Q: A phenylalanine sits in a loop of the target, the UpxY family transcription antiterminator from Segatella copri, beside a helix bearing leucines and a second phenylalanine. What suits such a site?

The target sequence is: MDNSIKDINHSLSIQAETLGEPAETEASWYAMRVFMNKVALCRDLFNLFNNALKDPDQMKNTFPEDMMGDVMEYYAPFVIERHVNSQGKKIVVERPLIPSLFFMRSNKRQALCLERELCGKARLYRQLVDFDPQPIAIPKRQMQMFMMVSSGDQEGLEYFEDGAFNWKKGERVRVIDGRFKGLEGEIKRINGDHRLIVSIDGVCVVATTYIPRCFLEKI

The starting minibinder is: MSEEERKREYQHMKIRLVIKYLARVLKHSDKIPPEFLEEAEKIEEKFKSSPPEEDDRIFEEVLSLLRRIKKNPKGGGDEEDLKRVDMLEDMLLA

Predicted starting complex, target first:
Amino acid sequence: MDNSIKDINHSLSIQAETLGEPAETEASWYAMRVFMNKVALCRDLFNLFNNALKDPDQMKNTFPEDMMGDVMEYYAPFVIERHVNSQGKKIVVERPLIPSLFFMRSNKRQALCLERELCGKARLYRQLVDFDPQPIAIPKRQMQMFMMVSSGDQEGLEYFEDGAFNWKKGERVRVIDGRFKGLEGEIKRINGDHRLIVSIDGVCVVATTYIPRCFLEKI
Amino acid sequence: MSEEERKREYQHMKIRLVIKYLARVLKHSDKIPPEFLEEAEKIEEKFKSSPPEEDDRIFEEVLSLLRRIKKNPKGGGDEEDLKRVDMLEDMLLA
Repeated sequence: MDNSIKDINHSLSIQAETLGEPAETEASWYAMRVFMNKVALCRDLFNLFNNALKDPDQMKNTFPEDMMGDVMEYYAPFVIERHVNSQGKKIVVERPLIPSLFFMRSNKRQALCLERELCGKARLYRQLVDFDPQPIAIPKRQMQMFMMVSSGDQEGLEYFEDGAFNWKKGERVRVIDGRFKGLEGEIKRINGDHRLIVSIDGVCVVATTYIPRCFLEKI
Repeated sequence: MSEEERKREYQHMKIRLVIKYLARVLKHSDKIPPEFLEEAEKIEEKFKSSPPEEDDRIFEEVLSLLRRIKKNPKGGGDEEDLKRVDMLEDMLLA
């Protein structure tokens, strides 16, 4: 067999994989583990930088070079709760729907910069790439499904760290009816119940409550 | 976390960032007198060694420094330096 043919096919395979990876300056979704219920603080600092990015001429020579780039996006949904304090006064409180997680869409350097400026209040999720820990660039489809399942009613949802959950892959399905209609994920058995699993690889897993099999369509 | 705690931690983070970025502006400026950089560095050292209860006082020291730089034509640098200092004041007050 001619080694030239194998070399060509290997080169094309490498090129295809490289083309599938985001460039360091290309925007991707990144996830942070947030400690001590400080999601709102992460949002505040994120917005402080993001407002400055709207005027990039003023950031030059002021801000670190690794924050320079396009305006960023974040995903950290909050619910507004109205309470009456001990003095009878009505107050408004924001509570994060997903405690301990903050997602941002930015280039990798911006995500690393925000992590650094958060001073240990949050840490980017990482995976090894050639023995080097790198922030996980979340695939767009995984992030879309996660936002769909996590942005509304939290009843019956359970959030798990990736790795705290039995990793046997389940059947891929789409929900065609009921509360979770439109979601895609895997059906897995958790404590005897079949649940829809929406995963962000290396970050987290969301398990729904029981879904009747008649609401599921194999993909 | 309570809203009061969040606001205090946010203020602490803003002070740290504004002091750091102000020092960067001052180091890049040829026209702002170097004693302002020395003052910013002194405030930064005080901030790093101080408990959070000192944040209100340090906030006022940083705000005063920013305003004194803008008021001193020799110390304000060129127009771009003044815009950067003004942006840092806006960040501190945000």

A: That loop residue is the target's Phe63, and the binder meets the site with its first and fourth helices. All structures and outcomes here are computed, not measured. Each design is compared with the reference, the best so far. Mutations are always in the binder, and the residues they touch are the target's.

Q: Lys20, in the first helix, forms a salt bridge with Glu117. What does p.Lys20Gln do?

A: It is predicted to weaken binding. Glutamine only grazes Glu117, and losing the charge pairing probably explains the cost. The starting design remains the reference.

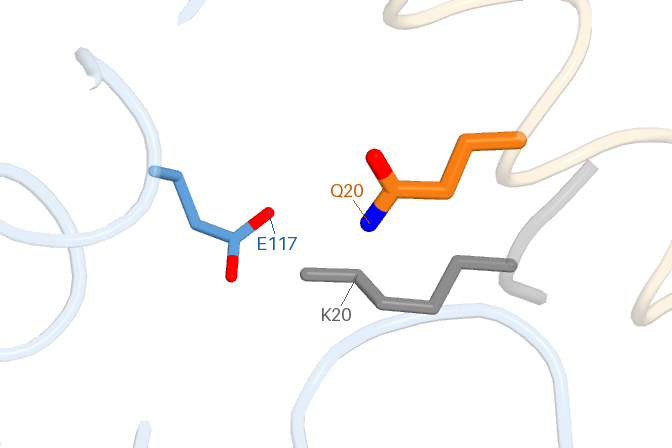
The p.Lys20Gln mutation beside Glu117, with the old side chain gray, the new one orange and target residues blue. Throughout, dashed lines are the polar contacts of just the one model drawn; the discussion ignores those that don't recur across predictions.

Q: Tyr21, on that helix, lies against Phe49, Thr62, Phe63 and Pro64, while Arg84, on the fourth, hydrogen-bonds to the Lys60 backbone. How about p.Tyr21Trp with p.Arg84Met?

A: The calculation strongly disfavors the pair. Tryptophan keeps the same neighbors, but methionine trades the hydrogen bond for contact with Asn61 and Thr62. The bulkier ring or the lost bond could be responsible.

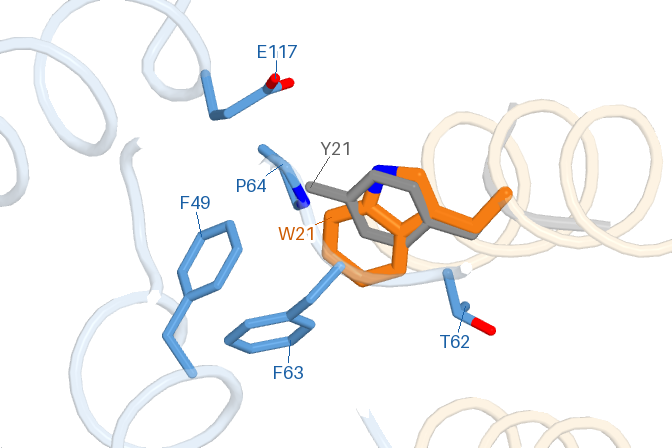
The p.Tyr21Trp mutation with Phe49, Thr62, Phe63, Pro64 and Glu117.

Q: Met13, in the first helix, nestles among Leu41, Leu45, Leu118 and Lys121. What happens with p.Met13Tyr?

A: This is predicted to be harmful. Tyrosine hydrogen-bonds to the backbone of Glu117 and Leu118, but it loses Leu45 and the binder moves. A flexible chain may fit these leucines better than a rigid ring.

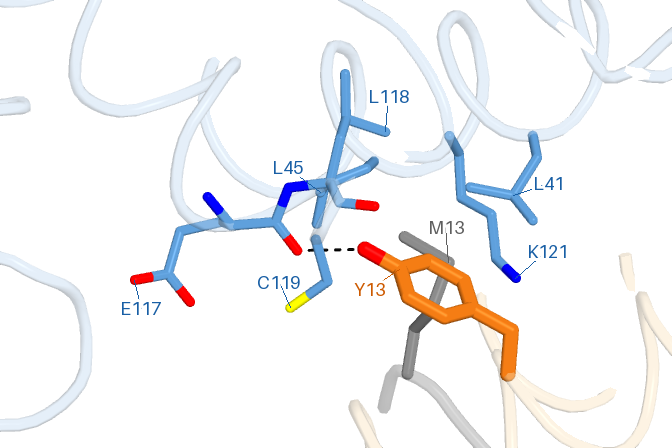
The p.Met13Tyr mutation among Leu41, Leu45, Glu117, Leu118, Cys119 and Lys121.

Q: Further along, Arg24 touches Asn61 and Thr62 and hydrogen-bonds to the Phe63 backbone, and Val25 touches Thr62. What about p.Arg24Lys with p.Val25Ala?

A: Together they are predicted to strengthen binding, and this design becomes the reference. Both retain their loop neighbors, though the backbone bond goes. Elsewhere, binder Tyr10 gains a hydrogen bond to Asp44 and binder Leu17 reaches Leu45. Smaller side chains may let the helix settle better, but neither mutation can be credited alone.

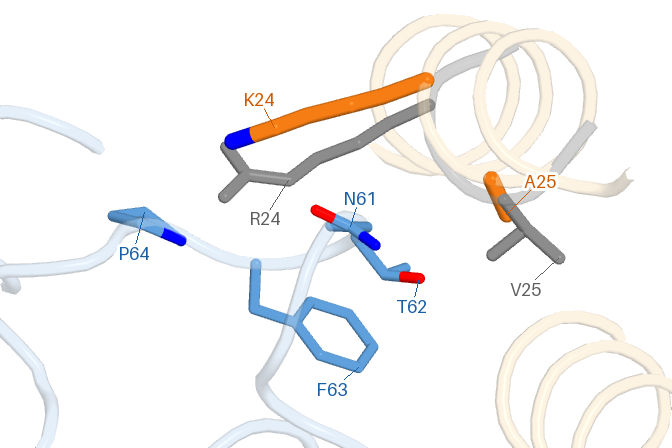
The p.Arg24Lys and p.Val25Ala mutations near Asn61, Thr62, Phe63 and Pro64, with the old binder laid onto the new pose.

Q: Glu9, early in the first helix, makes a salt bridge with Lys38. And p.Glu9Asp?

A: It is predicted to be harmless, with no clear gain, so the reference stays. Aspartate pairs with both Lys38 and Lys121, suggesting that either acid serves.

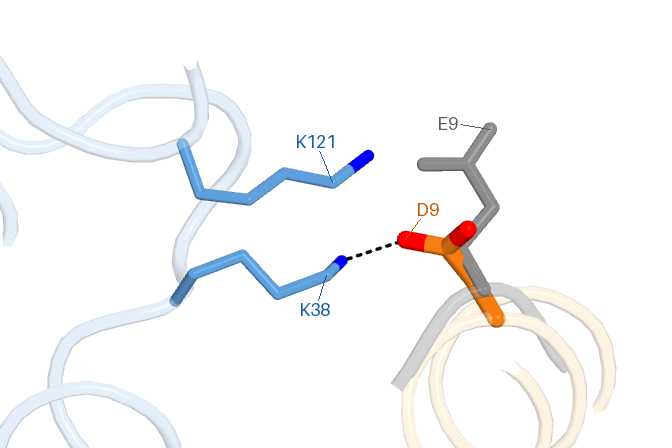
The p.Glu9Asp mutation with Lys38 and Lys121.

Q: In this reference, Arg6 only skims Met36, Asn37 and Lys38. Arg84 now hydrogen-bonds to Thr62 and the Asp57 backbone, and contacts Gln58. What of p.Arg6Pro with p.Arg84Thr?

A: Binding is predicted to weaken. Proline stays at the margin, while threonine makes just a hydrogen bond to Gln58. The lost arginine network is a plausible cause, though proline could also disturb the first helix.

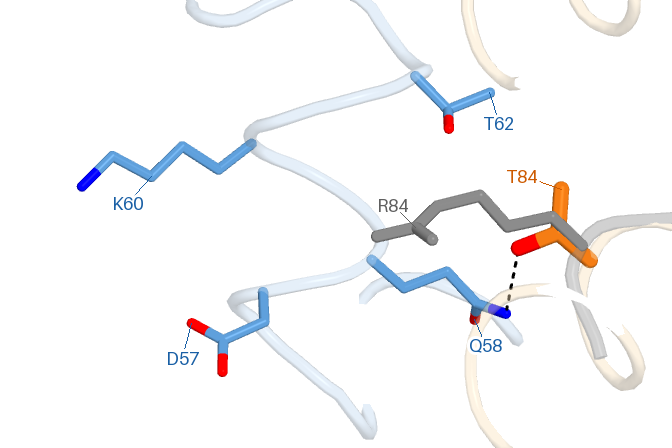
The p.Arg84Thr mutation with Asp57, Gln58, Lys60 and Thr62.

Q: And p.Arg6Lys alone, at that same lightly touching position?

A: The calculation neither favors nor disfavors it, and the reference stands. Lysine keeps the charge and only brushes Met36 and Lys38, so little seems to change.

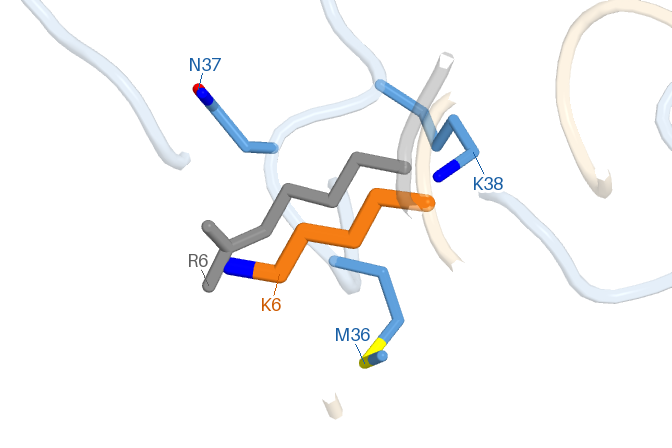
The p.Arg6Lys mutation near Met36, Asn37 and Lys38.

Q: Tyr21 now rests against Leu48, Phe49 and Phe63 and hydrogen-bonds to Glu117. How does p.Tyr21Ile fare?

A: It is disfavored by the calculation. Isoleucine contacts Thr62 and Phe63, and the binder sits differently. It probably cannot span the aromatic patch, and it has no hydroxyl for Glu117.

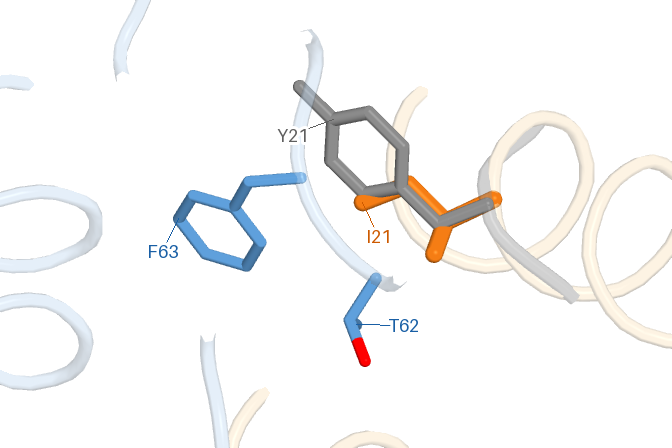
The p.Tyr21Ile mutation with Thr62 and Phe63, with the old binder laid onto the new pose.

Q: Tyr10 covers Ala40 and Leu41 and bonds to Asp44, while Leu88, in the fourth helix, meets Leu48 and Phe63. What follows from p.Tyr10Asn with p.Leu88Thr?

A: The combination is predicted to be harmful. Asparagine hydrogen-bonds to Lys38 instead, and threonine scarcely reaches Leu48. Both smaller, polar residues give up hydrophobic contact, so either could be the cause.

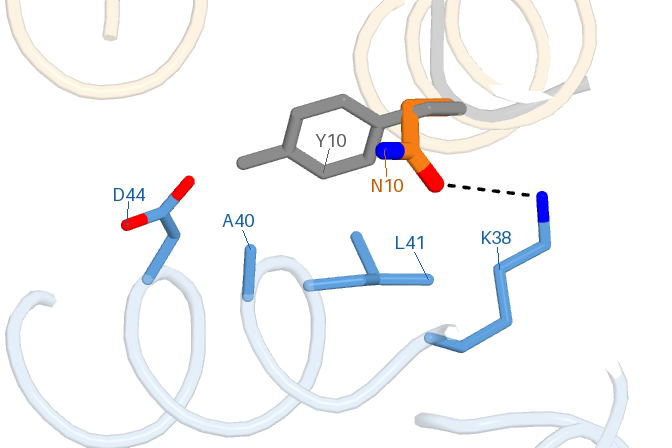
The p.Tyr10Asn mutation with Lys38, Ala40, Leu41 and Asp44.

Q: Lys24 lies along Asn61 and Thr62, and Arg84 holds Asp57, Gln58 and Thr62. What about p.Lys24Thr with p.Arg84His?

A: Predicted binding weakens greatly. Threonine hardly reaches the loop, and histidine keeps the Thr62 bond but loses the backbone bonds to Asp57 and Gln58. Shortening both side chains may loosen the hold on this loop.

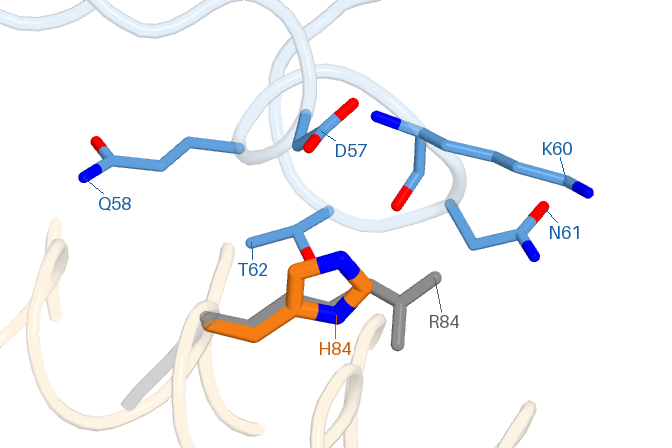
The p.Arg84His mutation with Asp57, Gln58, Lys60, Asn61 and Thr62, with the old binder laid onto the new pose.

Q: Leu17, midway along the first helix, touches Leu45, and Tyr21 meets Leu48, Phe49, Phe63 and Glu117. What do p.Leu17Gln and p.Tyr21Arg do?

A: They are predicted to be very harmful together. Glutamine hydrogen-bonds to Glu117 and arginine forms a salt bridge with it, but their contacts with Leu45 and Leu48 go. Polar bonds apparently fail to repay the loss of hydrophobic fit.

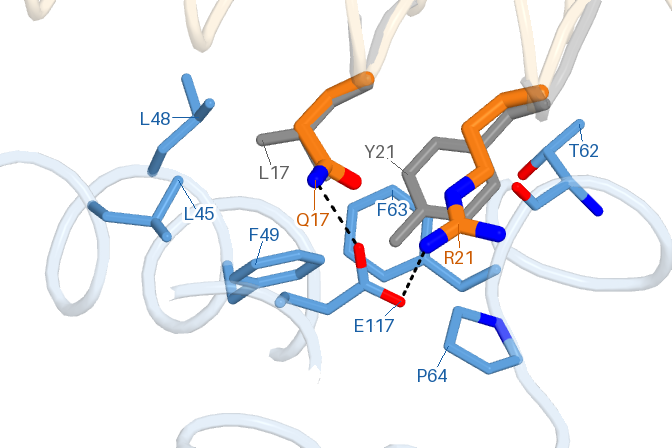
The p.Leu17Gln and p.Tyr21Arg mutations with Leu45, Leu48, Phe49, Thr62, Phe63, Pro64 and Glu117, with the old binder laid onto the new pose.

Q: What if Lys24, beside Asn61 and Thr62, changes alone through p.Lys24Gln?

A: That is predicted to be harmless, and the reference is unchanged. Glutamine retains Thr62, so a positive charge seems unnecessary here.

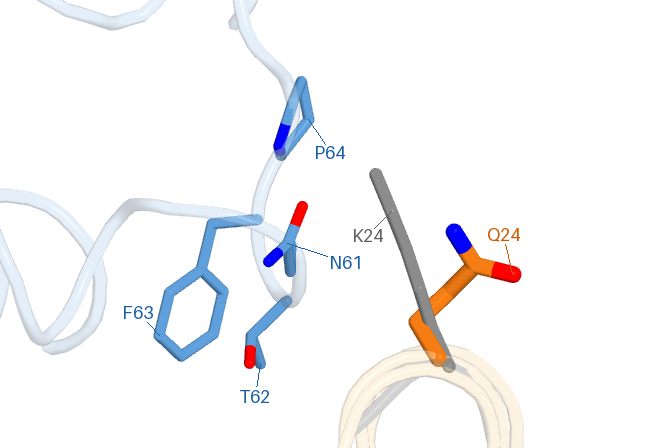
The p.Lys24Gln mutation with Asn61, Thr62, Phe63 and Pro64.

Q: With Leu17 against Leu45 and Lys24 against Asn61 and Thr62, how about p.Leu17Arg with p.Lys24Ala?

A: The pair is heavily disfavored by the calculation. The binder cannot be placed reliably, so new contacts are unknown. A charge facing Leu45 may be costly, but the shortened residue 24 could contribute too.

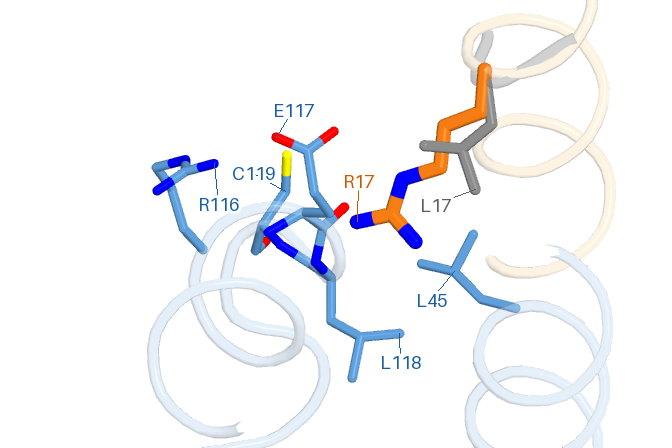
The p.Leu17Arg mutation near Leu45, Arg116, Glu117, Leu118 and Cys119, with the variant laid onto the earlier design's pose.

Q: In the fourth helix, Arg84 bonds to the Asp57 to Thr62 stretch, and Met91 lies on Asp44, Leu45 and Leu48. What about p.Arg84Leu with p.Met91Lys?

A: A large weakening of binding is predicted. The binder repositions, leaving leucine just grazing Phe63 and lysine against it. Leucine's side chain cannot hydrogen-bond, and lysine likely suits the target's leucines poorly, but the effects cannot be separated.

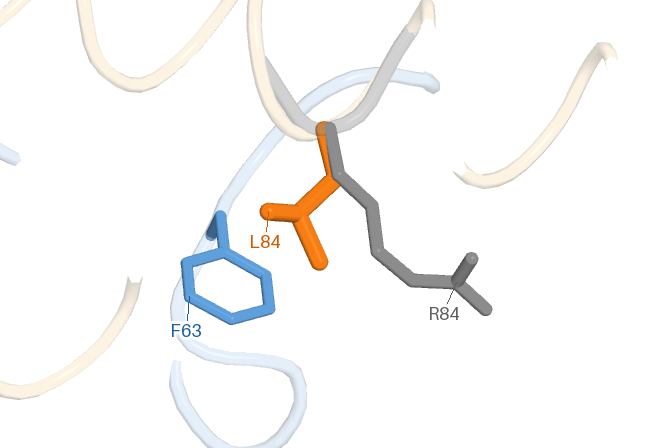
The p.Arg84Leu mutation near Phe63, with the old binder laid onto the new pose.

Q: And p.Met91Phe alone, where methionine meets Asp44, Leu45 and Leu48?

A: It is predicted to be helpful and becomes the reference. Phenylalanine touches the same residues, so new partners do not explain the gain. Its broad ring may cover the leucines more fully.

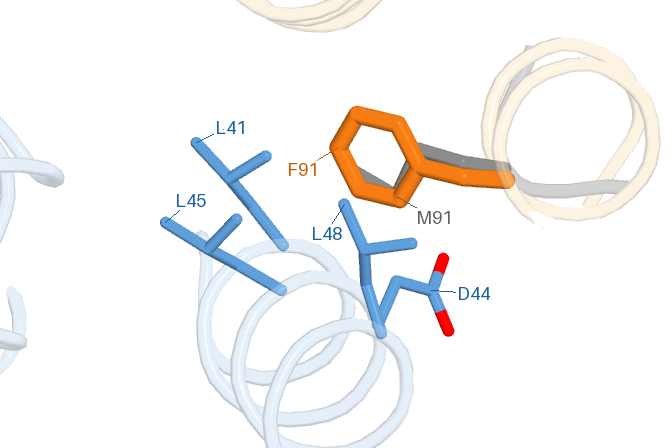
The p.Met91Phe mutation with Leu41, Asp44, Leu45 and Leu48.

Q: Which design is best overall?

A: The one carrying p.Arg24Lys, p.Val25Ala and p.Met91Phe. Its interface is modelled with confidence, and it is predicted to bind far better than the start.

Its sequence is: MSEEERKREYQHMKIRLVIKYLAKALKHSDKIPPEFLEEAEKIEEKFKSSPPEEDDRIFEEVLSLLRRIKKNPKGGGDEEDLKRVDMLEDFLLA

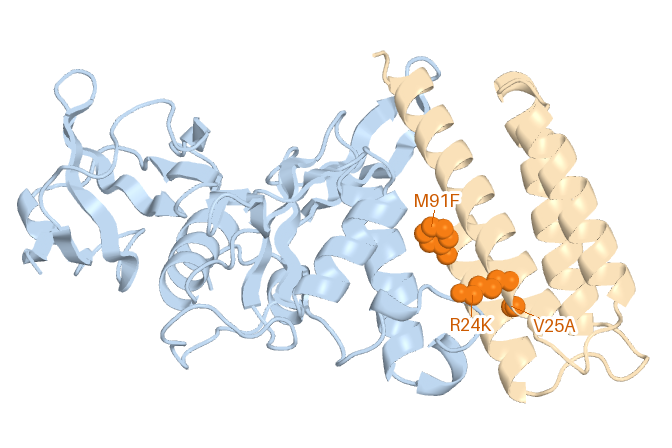
The final complex, with the target pale blue, the binder pale orange and side chains that differ from the start as orange spheres.

Q: What does this target want from a binder?

A: The predictions favor hydrophobic cover for the target's Leu41, Leu45, Leu48, Phe49 and Phe63. In the binder, that means flexible Met13 and aromatic Tyr21 and Phe91, probably supported by Tyr10, Leu17 and Leu88, which change only in pairs.

Around that core, they favor binder Lys20 for the target's Glu117 and accept either acid at position 9 for Lys38. Against the target's loop, lysine or glutamine at binder position 24 serves alongside a small Ala25. Binder Arg84 appears worth keeping for its hydrogen bonds: every design replacing it is disfavored, though each carries a second mutation.

The predictions argue against a tyrosine at position 13, losing the ring at 21, neutralizing 20, and putting polar or charged side chains against the target's leucines, even when they add hydrogen bonds.